Reading an antibody interface on a helix-turn-helix regulator

The starting design is an antibody Fv directed at a helix-turn-helix transcriptional regulator from Bilophila.

Starting design: VH: QVQLQQPGADLVRPGVSVKLSCKASGYFFNHDSINWVKQRPGQGLEWIGMIYAKFDRTRLSQKFKDKATLTVDKSSSTAYMQLSSPTSEDSAVYYCARFDFNRLIFDYWGQGTLVTVSA VL: DIVLTQSPASLTVSLGQRATISCRASKSARVGVLRLLEWYQQKPGQPPKLLIYRGSNLQSGIPARFSGSGSRTDFTLTINPVEADDVATYYCQQVMKLPTTFGGGTKLEIK

Target, possibly one domain of the protein: MNTLVLLINQMGLTPAEAARRTGIAYATVWRHCNGTRAISAEDAVRYERGLGISRHLLRPDLWATPVSSVNAGGHS

In silico complex, binder last:
Amino acid sequence: MNTLVLLINQMGLTPAEAARRTGIAYATVWRHCNGTRAISAEDAVRYERGLGISRHLLRPDLWATPVSSVNAGGHS
Amino acid sequence: QVQLQQPGADLVRPGVSVKLSCKASGYFFNHDSINWVKQRPGQGLEWIGMIYAKFDRTRLSQKFKDKATLTVDKSSSTAYMQLSSPTSEDSAVYYCARFDFNRLIFDYWGQGTLVTVSA
Amino acid sequence: DIVLTQSPASLTVSLGQRATISCRASKSARVGVLRLLEWYQQKPGQPPKLLIYRGSNLQSGIPARFSGSGSRTDFTLTINPVEADDVATYYCQQVMKLPTTFGGGTKLEIK
């Protein structure tokens, strides 16, 4: 299991629904889910726009995890 | 700041359905799921289910599939849980909690509603 | 479903000593580097209060005497040193998969 599969399952989605909502080809989403294809930077952005999945969870090698937890009562 | 507001108590007659509310504020309501958790007096925590307004998805634990119905009102940022045909086994505190998909945590909890099913 | 078994069910310690609470998952609660287990403190009449998220990350506002560790299935909450304010019940929760599940709880008391 990888982070993409974790998140789409937590959202109650299937890979087919994830493909429709992101515009990523169904076969490509399946390969991301089974680990036979790495998620490109472009596709990580598509997952973020379509599903709300943070790109840093999908590609932590490309994007640094935000340092602070952002809540309404957060930081100065 | 994120808040989940719940009424403090509800007295319920056996067999009369009750609808519990959870009003969210301080974040984009549709972007995170609202989860419901049951706790009987002196006992542990039980997940009932979740509702995710962004994708109109609900998931219920198997135990509660015939007991609970989850809904939302997006315009008021309010989640609801209806308990059908309440019995004394349904007397409990019911919490709502936000699951943040970006951090993968339950970070905010309501104060809970104490439901008492009278004899 | 992932079953979480907490031990002990109750624990009595002296002020200033170390308390150790165990949570064992029936299936892995880890994806890559993410340990999808949370620890909560609950006092009577209050909702659960998040202490530790993703296995070992201290929640903002929680004293550093609370710490979490663990691997794929075996997780530990440590309170060192124990203070009077720590009298409460402690729960673990897995957020690996739905249904999300909780441990049975550990009641901490101070002699």
């Amino acid at each position: 299991m990888n982070t993409l599969v974790l998140l789409i399952n937590q959202m109650g989605l299937t890979p087919a629904e994830a493909a429709r909502r992101t515009g990523i080809a169904y076969a490509t989403v399946w390969r991301h889910c089974n680990g036979t294809r790495a998620i490109s930077a472009e596709d990580a952005v598509r997952y973020e726009r379509g599903l709300g999945i943070s790109r840093h969870l999908l590609r932590p090698d490309l994007w640094a995890t935000p340092v602070s937890s952002v809540n309404a009562g957060g930081h100065s | 700041q994120v808040q989940l507001q719940q009424p403090g108590a509800d007295l319920v007659r056996p067999g009369v359905s009750v609808k519990l509310s959870c009003k969210a504020s301080g974040y984009f309501f549709n972007h995170d799921s609202i989860n419901w958790v049951k706790q009987r007096p002196g006992q542990g925590l039980e997940w009932i289910g979740m509702i995710y307004a962004k994708f109109d998805r609900t998931r219920l634990s198997q135990k509660f599939k015939d007991k609970a119905t989850l809904t939302v009102d997006k315009s008021s940022s309010t989640a609801y849980m209806q308990l059908s045909s309440p019995t004394s086994e349904d007397s409990a505190v019911y919490y709502c909690a936000r699951f943040d998909f970006n951090r993968l945590i339950f970070d905010y909890w309501g104060q809970g509603t104490l439901v008492t099913v009278s004899a | 479903d992932i079953v979480l078994t907490q031990s002990p069910a109750s624990l009595t310690v002296s002020l200033g000593q170390r308390a150790t609470i165990s949570c064992r998952a029936s299936k892995s609660a880890r994806v890559g580097v993410l340990r999808l287990l949370e620890w909560y403190q609950q006092k009577p009449g209050q909702p659960p209060k998040l202490l530790i998220y993703r296995g070992s990350n201290l929640q903002s506002g929680i004293p550093a005497r609370f710490s979490g560790s663990g691997s794929r299935t075996d997780f530990t909450l440590t309170i060192n040193p124990v203070e009077a304010d720590d009298v409460a019940t402690y729960y673990c929760q897995q957020v690996m998969k739905l249904p999300t599940t909780f441990g049975g709880g550990t009641k901490l008391e101070i002699k």

Numbering runs sequentially along each chain. Binder residues are always marked heavy or light, and unmarked residues are the target's. All structures and binding outcomes here come from a computer model, not from measurement.

The Fv sits over the target's first helix and nearby loops. Heavy Met50, Tyr52, Phe55 and Phe101 gather around Met11, while heavy Leu104 and light Leu36 cover Leu6. Light CDR-L3 hydrogen-bonds to Gln10 through its backbone, and light Val31 rests on Met1 and Asn2. Heavy Arg57 forms a salt bridge with Glu17, and heavy Asn102 bonds to the Ser54 backbone. This is the first working design, against which variants are compared until one replaces it.

1. Q: What happens with heavy R57L and heavy F99W? A: Predicted binding is greatly reduced. Heavy Leu57 packs on Met11 but cannot keep the arginine's salt bridge to Glu17 or its hydrogen bond to the Gly12 backbone. Heavy Trp99 presses on Gln10, which the phenylalanine only grazed. The pose shifts, and heavy Phe55 leaves Leu13 and Arg21. Lost polar anchoring, added bulk or both could be responsible.

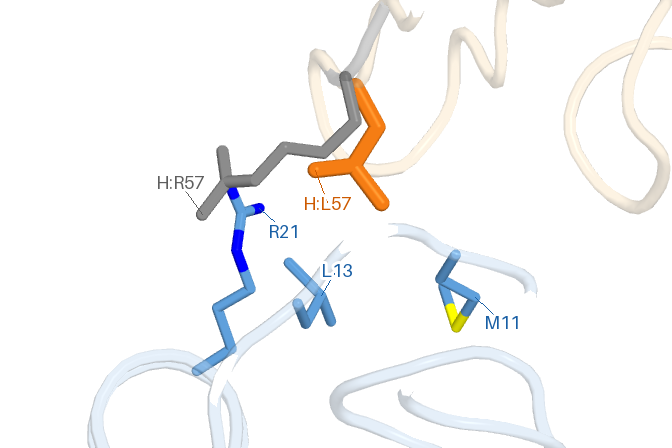
Heavy R57L near Met11, Leu13 and Arg21, with the old binder laid onto the new pose, the old side chain gray, the new one orange and target residues blue. Dashes in these pictures mark polar contacts in a single prediction; some don't hold up in repeat predictions, and the text doesn't count them.

2. Q: How do heavy R59T and heavy F99E fare? A: This variant is expected to be a much weaker binder. Originally heavy Arg59 just brushes Gly12, and heavy Phe99 brushes Gln10. The variant has no reliable pose, so its contacts cannot be read. Putting a charge in place of a ring at the interface may be costly, but that is conjecture.

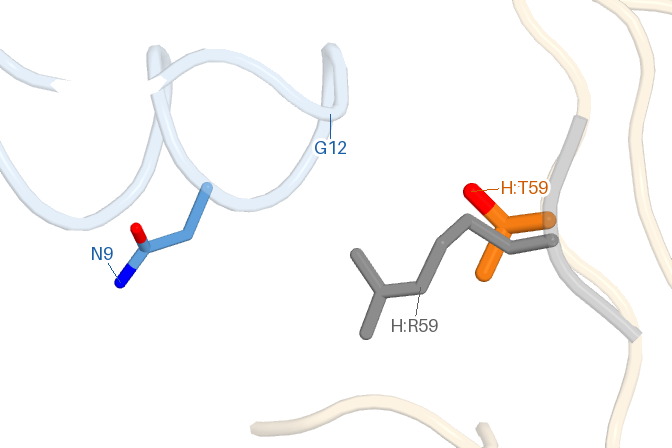
Heavy R59T near Asn9 and Gly12, with the variant laid onto the earlier pose.

3. Q: What about heavy R103L with light V95T? A: Predicted binding is essentially unchanged, and the working design stays. Heavy position 103 has no stable contact with either side chain. Light position 95 bonds to Gln10 through its backbone, which threonine does as well as the similarly shaped valine. The heavy Asn102 bond to Ser54 and the light Val31 contact with Met1 lapse without evident cost.

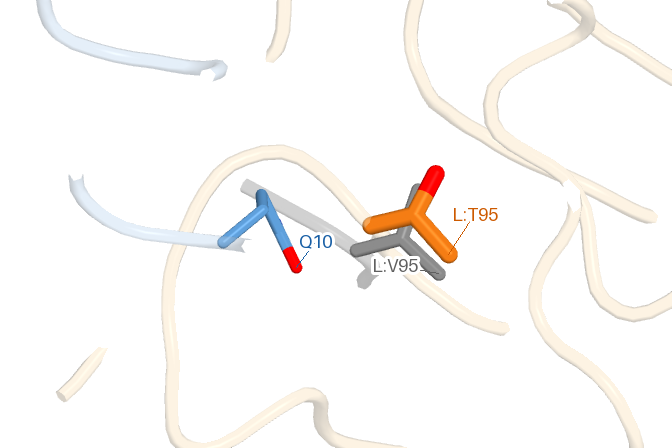
Light V95T beside Gln10.

4. Q: What follows from heavy G26N and light L34A? A: The pair is predicted to weaken binding. Heavy position 26 makes no steady contact before or after. Shortening light Leu34 removes a faint touch on Thr3, and light Val31 loses Met1, although the heavy chain gains contacts at Leu13, Leu51 and Gly52. These mixed shifts do not clearly explain the result.

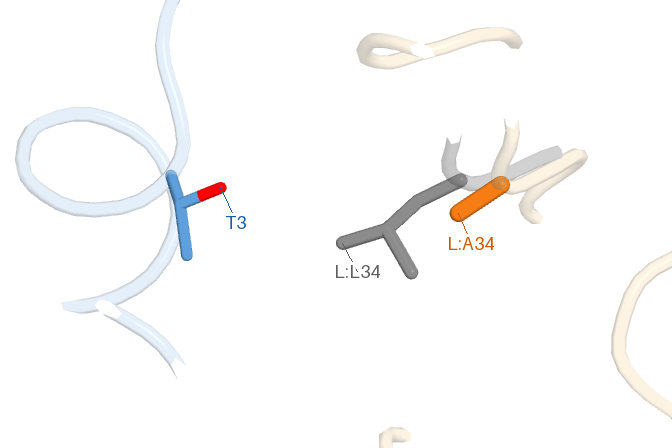
Light L34A near Thr3.

5. Q: How does the model judge heavy F101V, light R30L and light V33Y? A: Predicted binding is improved, and all three changes enter the working design. Light Val33 had no stable contact, whereas the longer tyrosine packs on Pro60 and hydrogen-bonds to the Leu57 backbone. Heavy Val101 keeps Met11 but gives up Gln10, and neighboring heavy Asn102 gains Ile53 and the Gly52 backbone. Light position 30 stays out of contact. The wider footprint plausibly helps, though no change is tested alone.

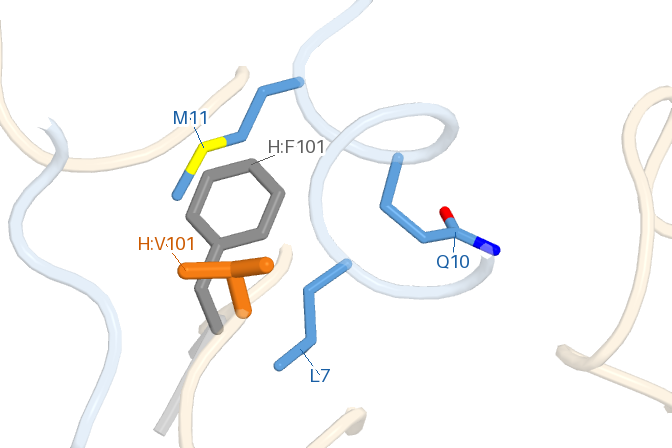
Heavy F101V among Leu7, Gln10 and Met11.

6. Q: What is the effect of light A29L and light G32D? A: They are predicted to strengthen binding, and both are carried forward. Neither original residue holds the target, and light Leu29 does not either. Light Asp32, however, packs on Asn2 and hydrogen-bonds to both the backbone and side chain of Thr3. A carboxylate suits the free backbone NH groups at the start of a helix, making this the likelier contributor.

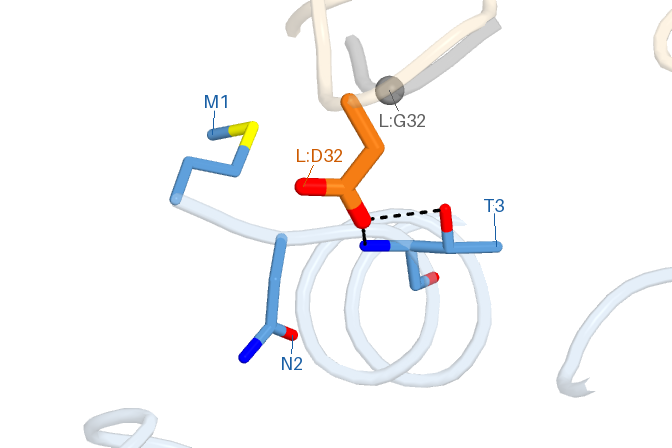
Light G32D beside Met1, Asn2 and Thr3.

7. Q: Where do heavy Y52N and light L98F lead? A: The variant is expected to be a stronger binder and becomes the working design. Heavy position 52 trades ring packing on Met11 for a hydrogen bond to that residue's backbone. Light Phe98 lies against Gln10, where leucine only skimmed Asn9 and Gln10. Heavy His31 also gains packing and a backbone bond at Gly52. Better polar pairing and fuller cover of Gln10 may both contribute.

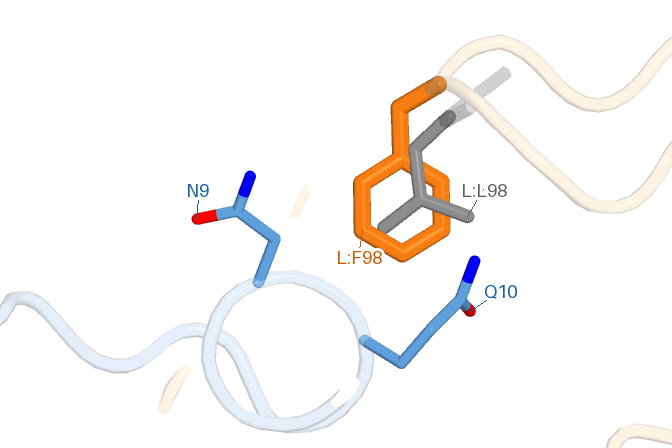
Light L98F beside Asn9 and Gln10.

8. Q: What do heavy S33T, F99Y and V101D do together? A: They are disfavored by the calculation. Heavy position 33 still just grazes Gln10. Heavy Phe99 by now packs on Gln10, and tyrosine adds a hydrogen bond there. But heavy Asp101 gives up valine's packing on Met11, as does heavy Met50, and heavy His31 leaves Gly52. A charge among Leu7, Met11 and Leu57 probably sheds water with little in return.

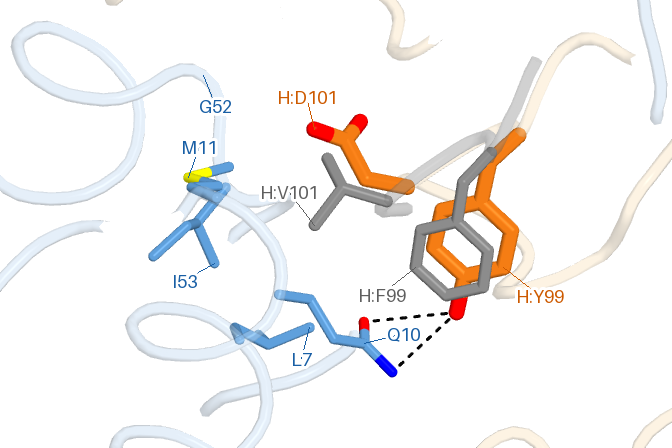
Heavy V101D and F99Y near Leu7, Gln10, Met11 and Gly52.

9. Q: How do heavy F99M and light L36H compare with the working design? A: Predicted binding is reduced. Methionine scarcely reaches Gln10, where the ring at heavy position 99 packed. Light His36 still meets Leu6, but is a more polar partner for it than leucine. The bonds from light Tyr33 to Leu57 and heavy His31 to Gly52 also disappear, suggesting a looser fit.

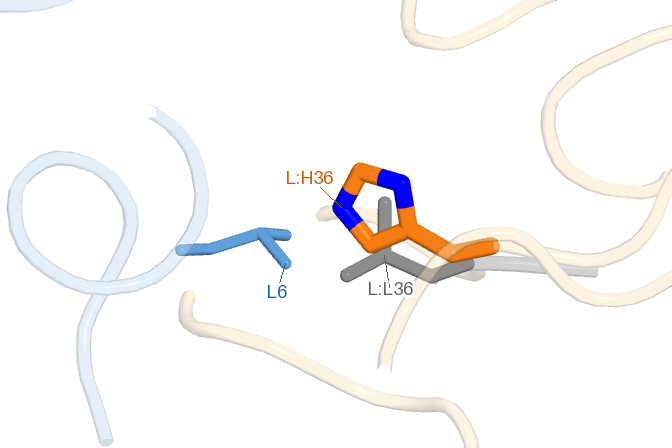
Light L36H beside Leu6.

10. Q: What comes of heavy R59L, heavy L104K and light L36I? A: The set is predicted to be severely damaging. Heavy Leu104 covered Leu6 and Leu7, while lysine keeps only Leu6 and brings a charge to a greasy patch, a plausible cause. Light Ile36 retains Leu6, and heavy Leu59 brushes Gly12 where arginine had no steady contact. Heavy Met50 also loses Met11, and heavy His31 loses Gly52.

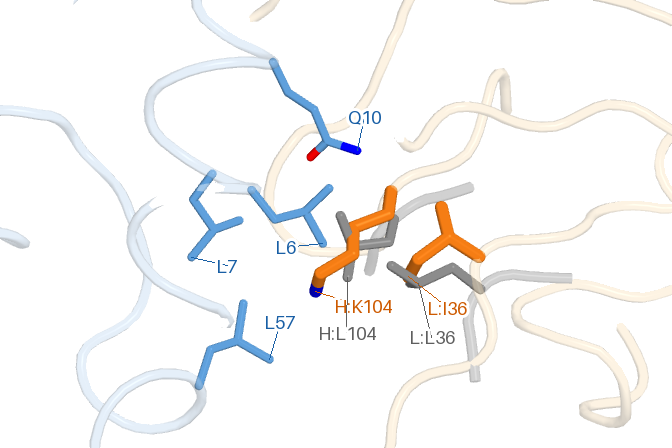
Heavy L104K and light L36I near Leu6, Leu7, Gln10 and Leu57.

11. Q: What is predicted for heavy F99D with light K97D? A: Binding is predicted to weaken sharply. The two short aspartates hardly reach Gln10 and Met1, on which heavy Phe99 and light Lys97 respectively packed. The pose moves, separating heavy Met50 from Met11 and heavy His31 from Gly52. Both variants with an acid at heavy position 99 fare very poorly, although each carries a second change.

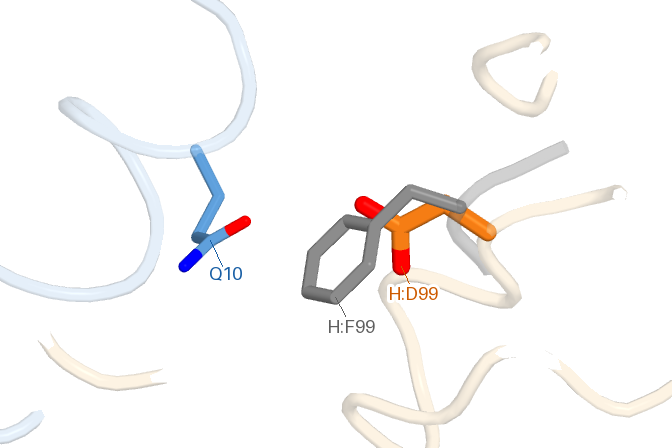
Heavy F99D beside Gln10.

12. Q: What if heavy M50E accompanies heavy N52Y? A: The variant is expected to be a weaker binder. Glutamate abandons methionine's packing on Met11 and only skims Gln10. The restored tyrosine packs on Met11 but forfeits the backbone bond. Heavy Arg59 gains bonds to the Asn9 and Gln10 backbone, apparently too little to offset this and the lost contacts at Leu51 and Gly52.

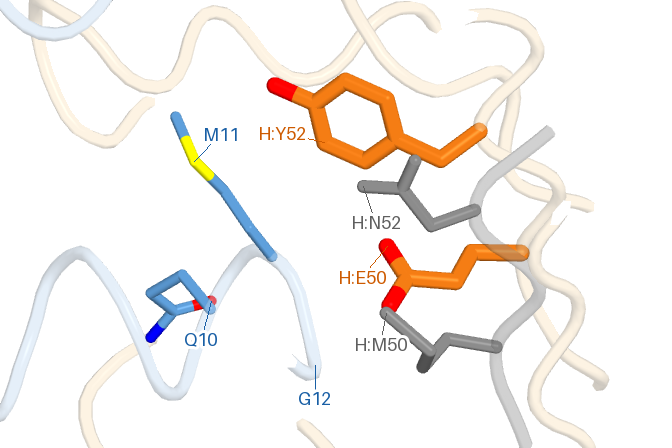
Heavy M50E and N52Y near Gln10, Met11 and Gly12.

13. Q: How are heavy F99Y and light F98Y received? A: They are predicted to be tolerated, with no clear gain, and are not kept. Both rings still pack on Gln10 and add hydrogen bonds, heavy Tyr99 to its side chain and light Tyr98 to its backbone. Meanwhile heavy Met50 loses Met11, heavy Leu104 loses Leu7, and heavy His31 loses its Gly52 bond. Gains and losses seem to cancel.

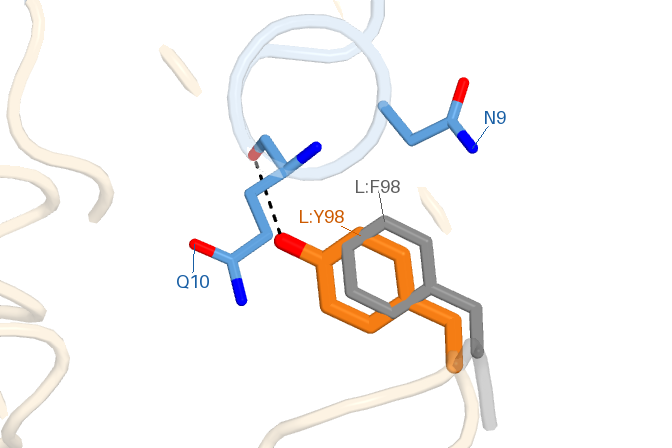
Light F98Y beside Asn9 and Gln10.

14. Q: What results from heavy M50L and light V31S? A: The calculation strongly disfavors them. Branched heavy Leu50 packs on Gln10 instead of Met11. Light Ser31 bonds to the Met1 backbone but surrenders valine's packing on Met1, Asn2 and Leu6. Heavy His31 and Asn102 both lose their bonds to Gly52. The new hydrogen bond seems a poor exchange for so much nonpolar contact.

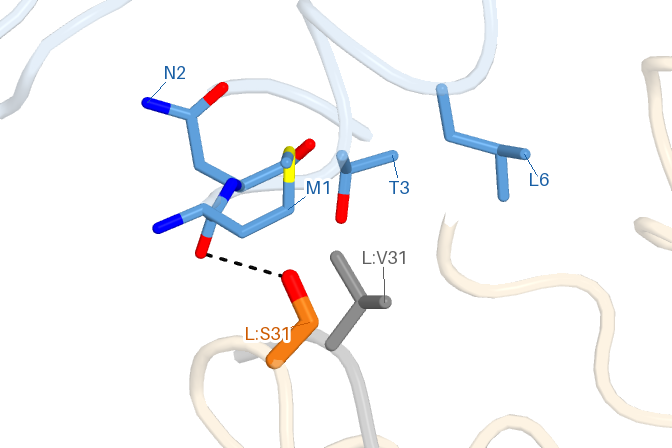
Light V31S near Met1, Asn2, Thr3 and Leu6.

15. Q: What do light D32Q and Y33L bring? A: Predicted binding is reduced. Glutamine reproduces aspartate's contacts with Asn2 and Thr3, though without the charge. Leucine loses both the tyrosine's bond to the Leu57 backbone and its packing on Pro60. That points toward light Tyr33 as the greater loss, without excluding a role for the charge.

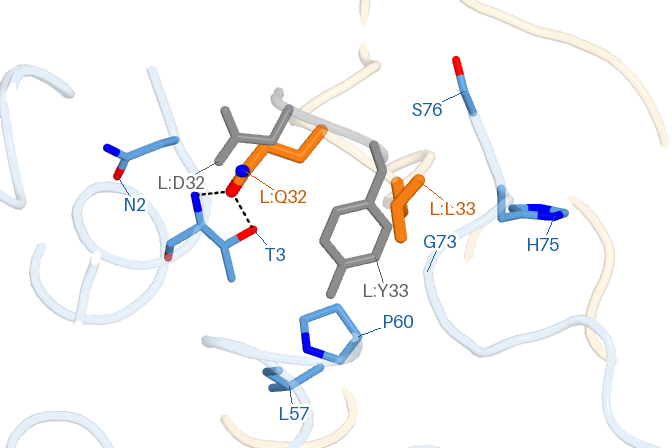
Light D32Q and Y33L near Asn2, Thr3, Leu57 and Pro60.

16. Q: How does heavy F99Y fare with light Y33T and L34I? A: The combination is predicted to be damaging. Heavy Tyr99 again packs on and bonds to Gln10, but light Thr33 reaches neither Leu57 nor Pro60. Light Ile34 only grazes Thr3, where leucine now packs. Heavy Leu104 also loses Leu6, and heavy His31 loses Gly52. Since heavy F99Y was tolerated in variant 13, the light changes are the likelier cause.

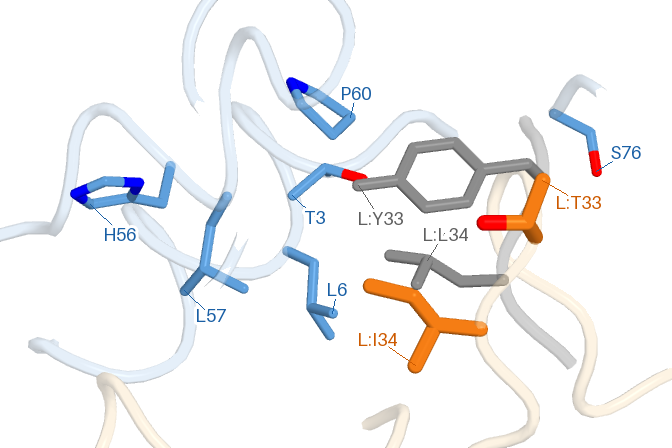
Light Y33T and L34I near Thr3, Leu6, Leu57 and Pro60.

The best design overall is variant 7, which is expected to be a much stronger binder than the start. It carries heavy Y52N and F101V with light A29L, R30L, G32D, V33Y and L98F, and its interface is predicted with confidence.

Final design: VH: QVQLQQPGADLVRPGVSVKLSCKASGYFFNHDSINWVKQRPGQGLEWIGMINAKFDRTRLSQKFKDKATLTVDKSSSTAYMQLSSPTSEDSAVYYCARFDVNRLIFDYWGQGTLVTVSA VL: DIVLTQSPASLTVSLGQRATISCRASKSLLVDYLRLLEWYQQKPGQPPKLLIYRGSNLQSGIPARFSGSGSRTDFTLTINPVEADDVATYYCQQVMKFPTTFGGGTKLEIK

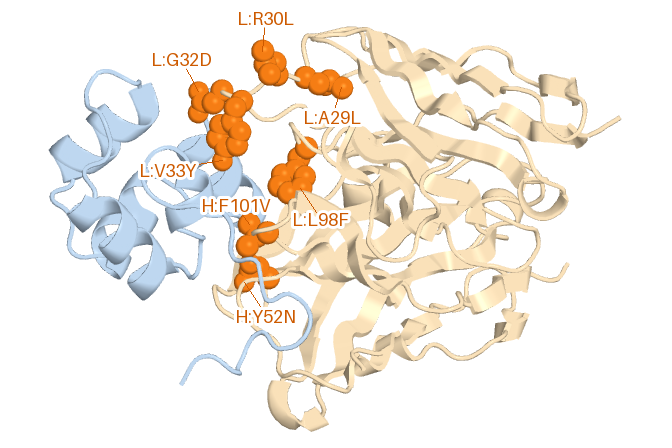
The final complex, with the target pale blue, the binder pale orange and side chains that differ from the start as orange spheres.

What does this target want from a binder? Because changes came in groups, preferences at single positions remain inferences. The predictions favor nonpolar cover of the first helix: heavy Met50, Phe55 and Val101 on Met11, heavy Leu104 on Leu6 and Leu7, and light Val31 and Leu36 on Leu6. Against Gln10 they favor aromatic rings at heavy 99 and light 98, with phenylalanine sufficient and tyrosine tolerated.

Around this core, they favor polar groups with definite partners: light Asp32 at Thr3, heavy Asn52 at the Met11 backbone, heavy Arg57 at Gly12 and Glu17, and heavy His31 and Asn102 along the loop from Gly52 to Ser54. Light position 33 appears to need tyrosine's reach to Leu57 and Pro60.

They disfavor variants that put charges at heavy 50, 99, 101 or 104, shorten light Tyr33, or trade nonpolar packing at light Val31 for a hydrogen bond.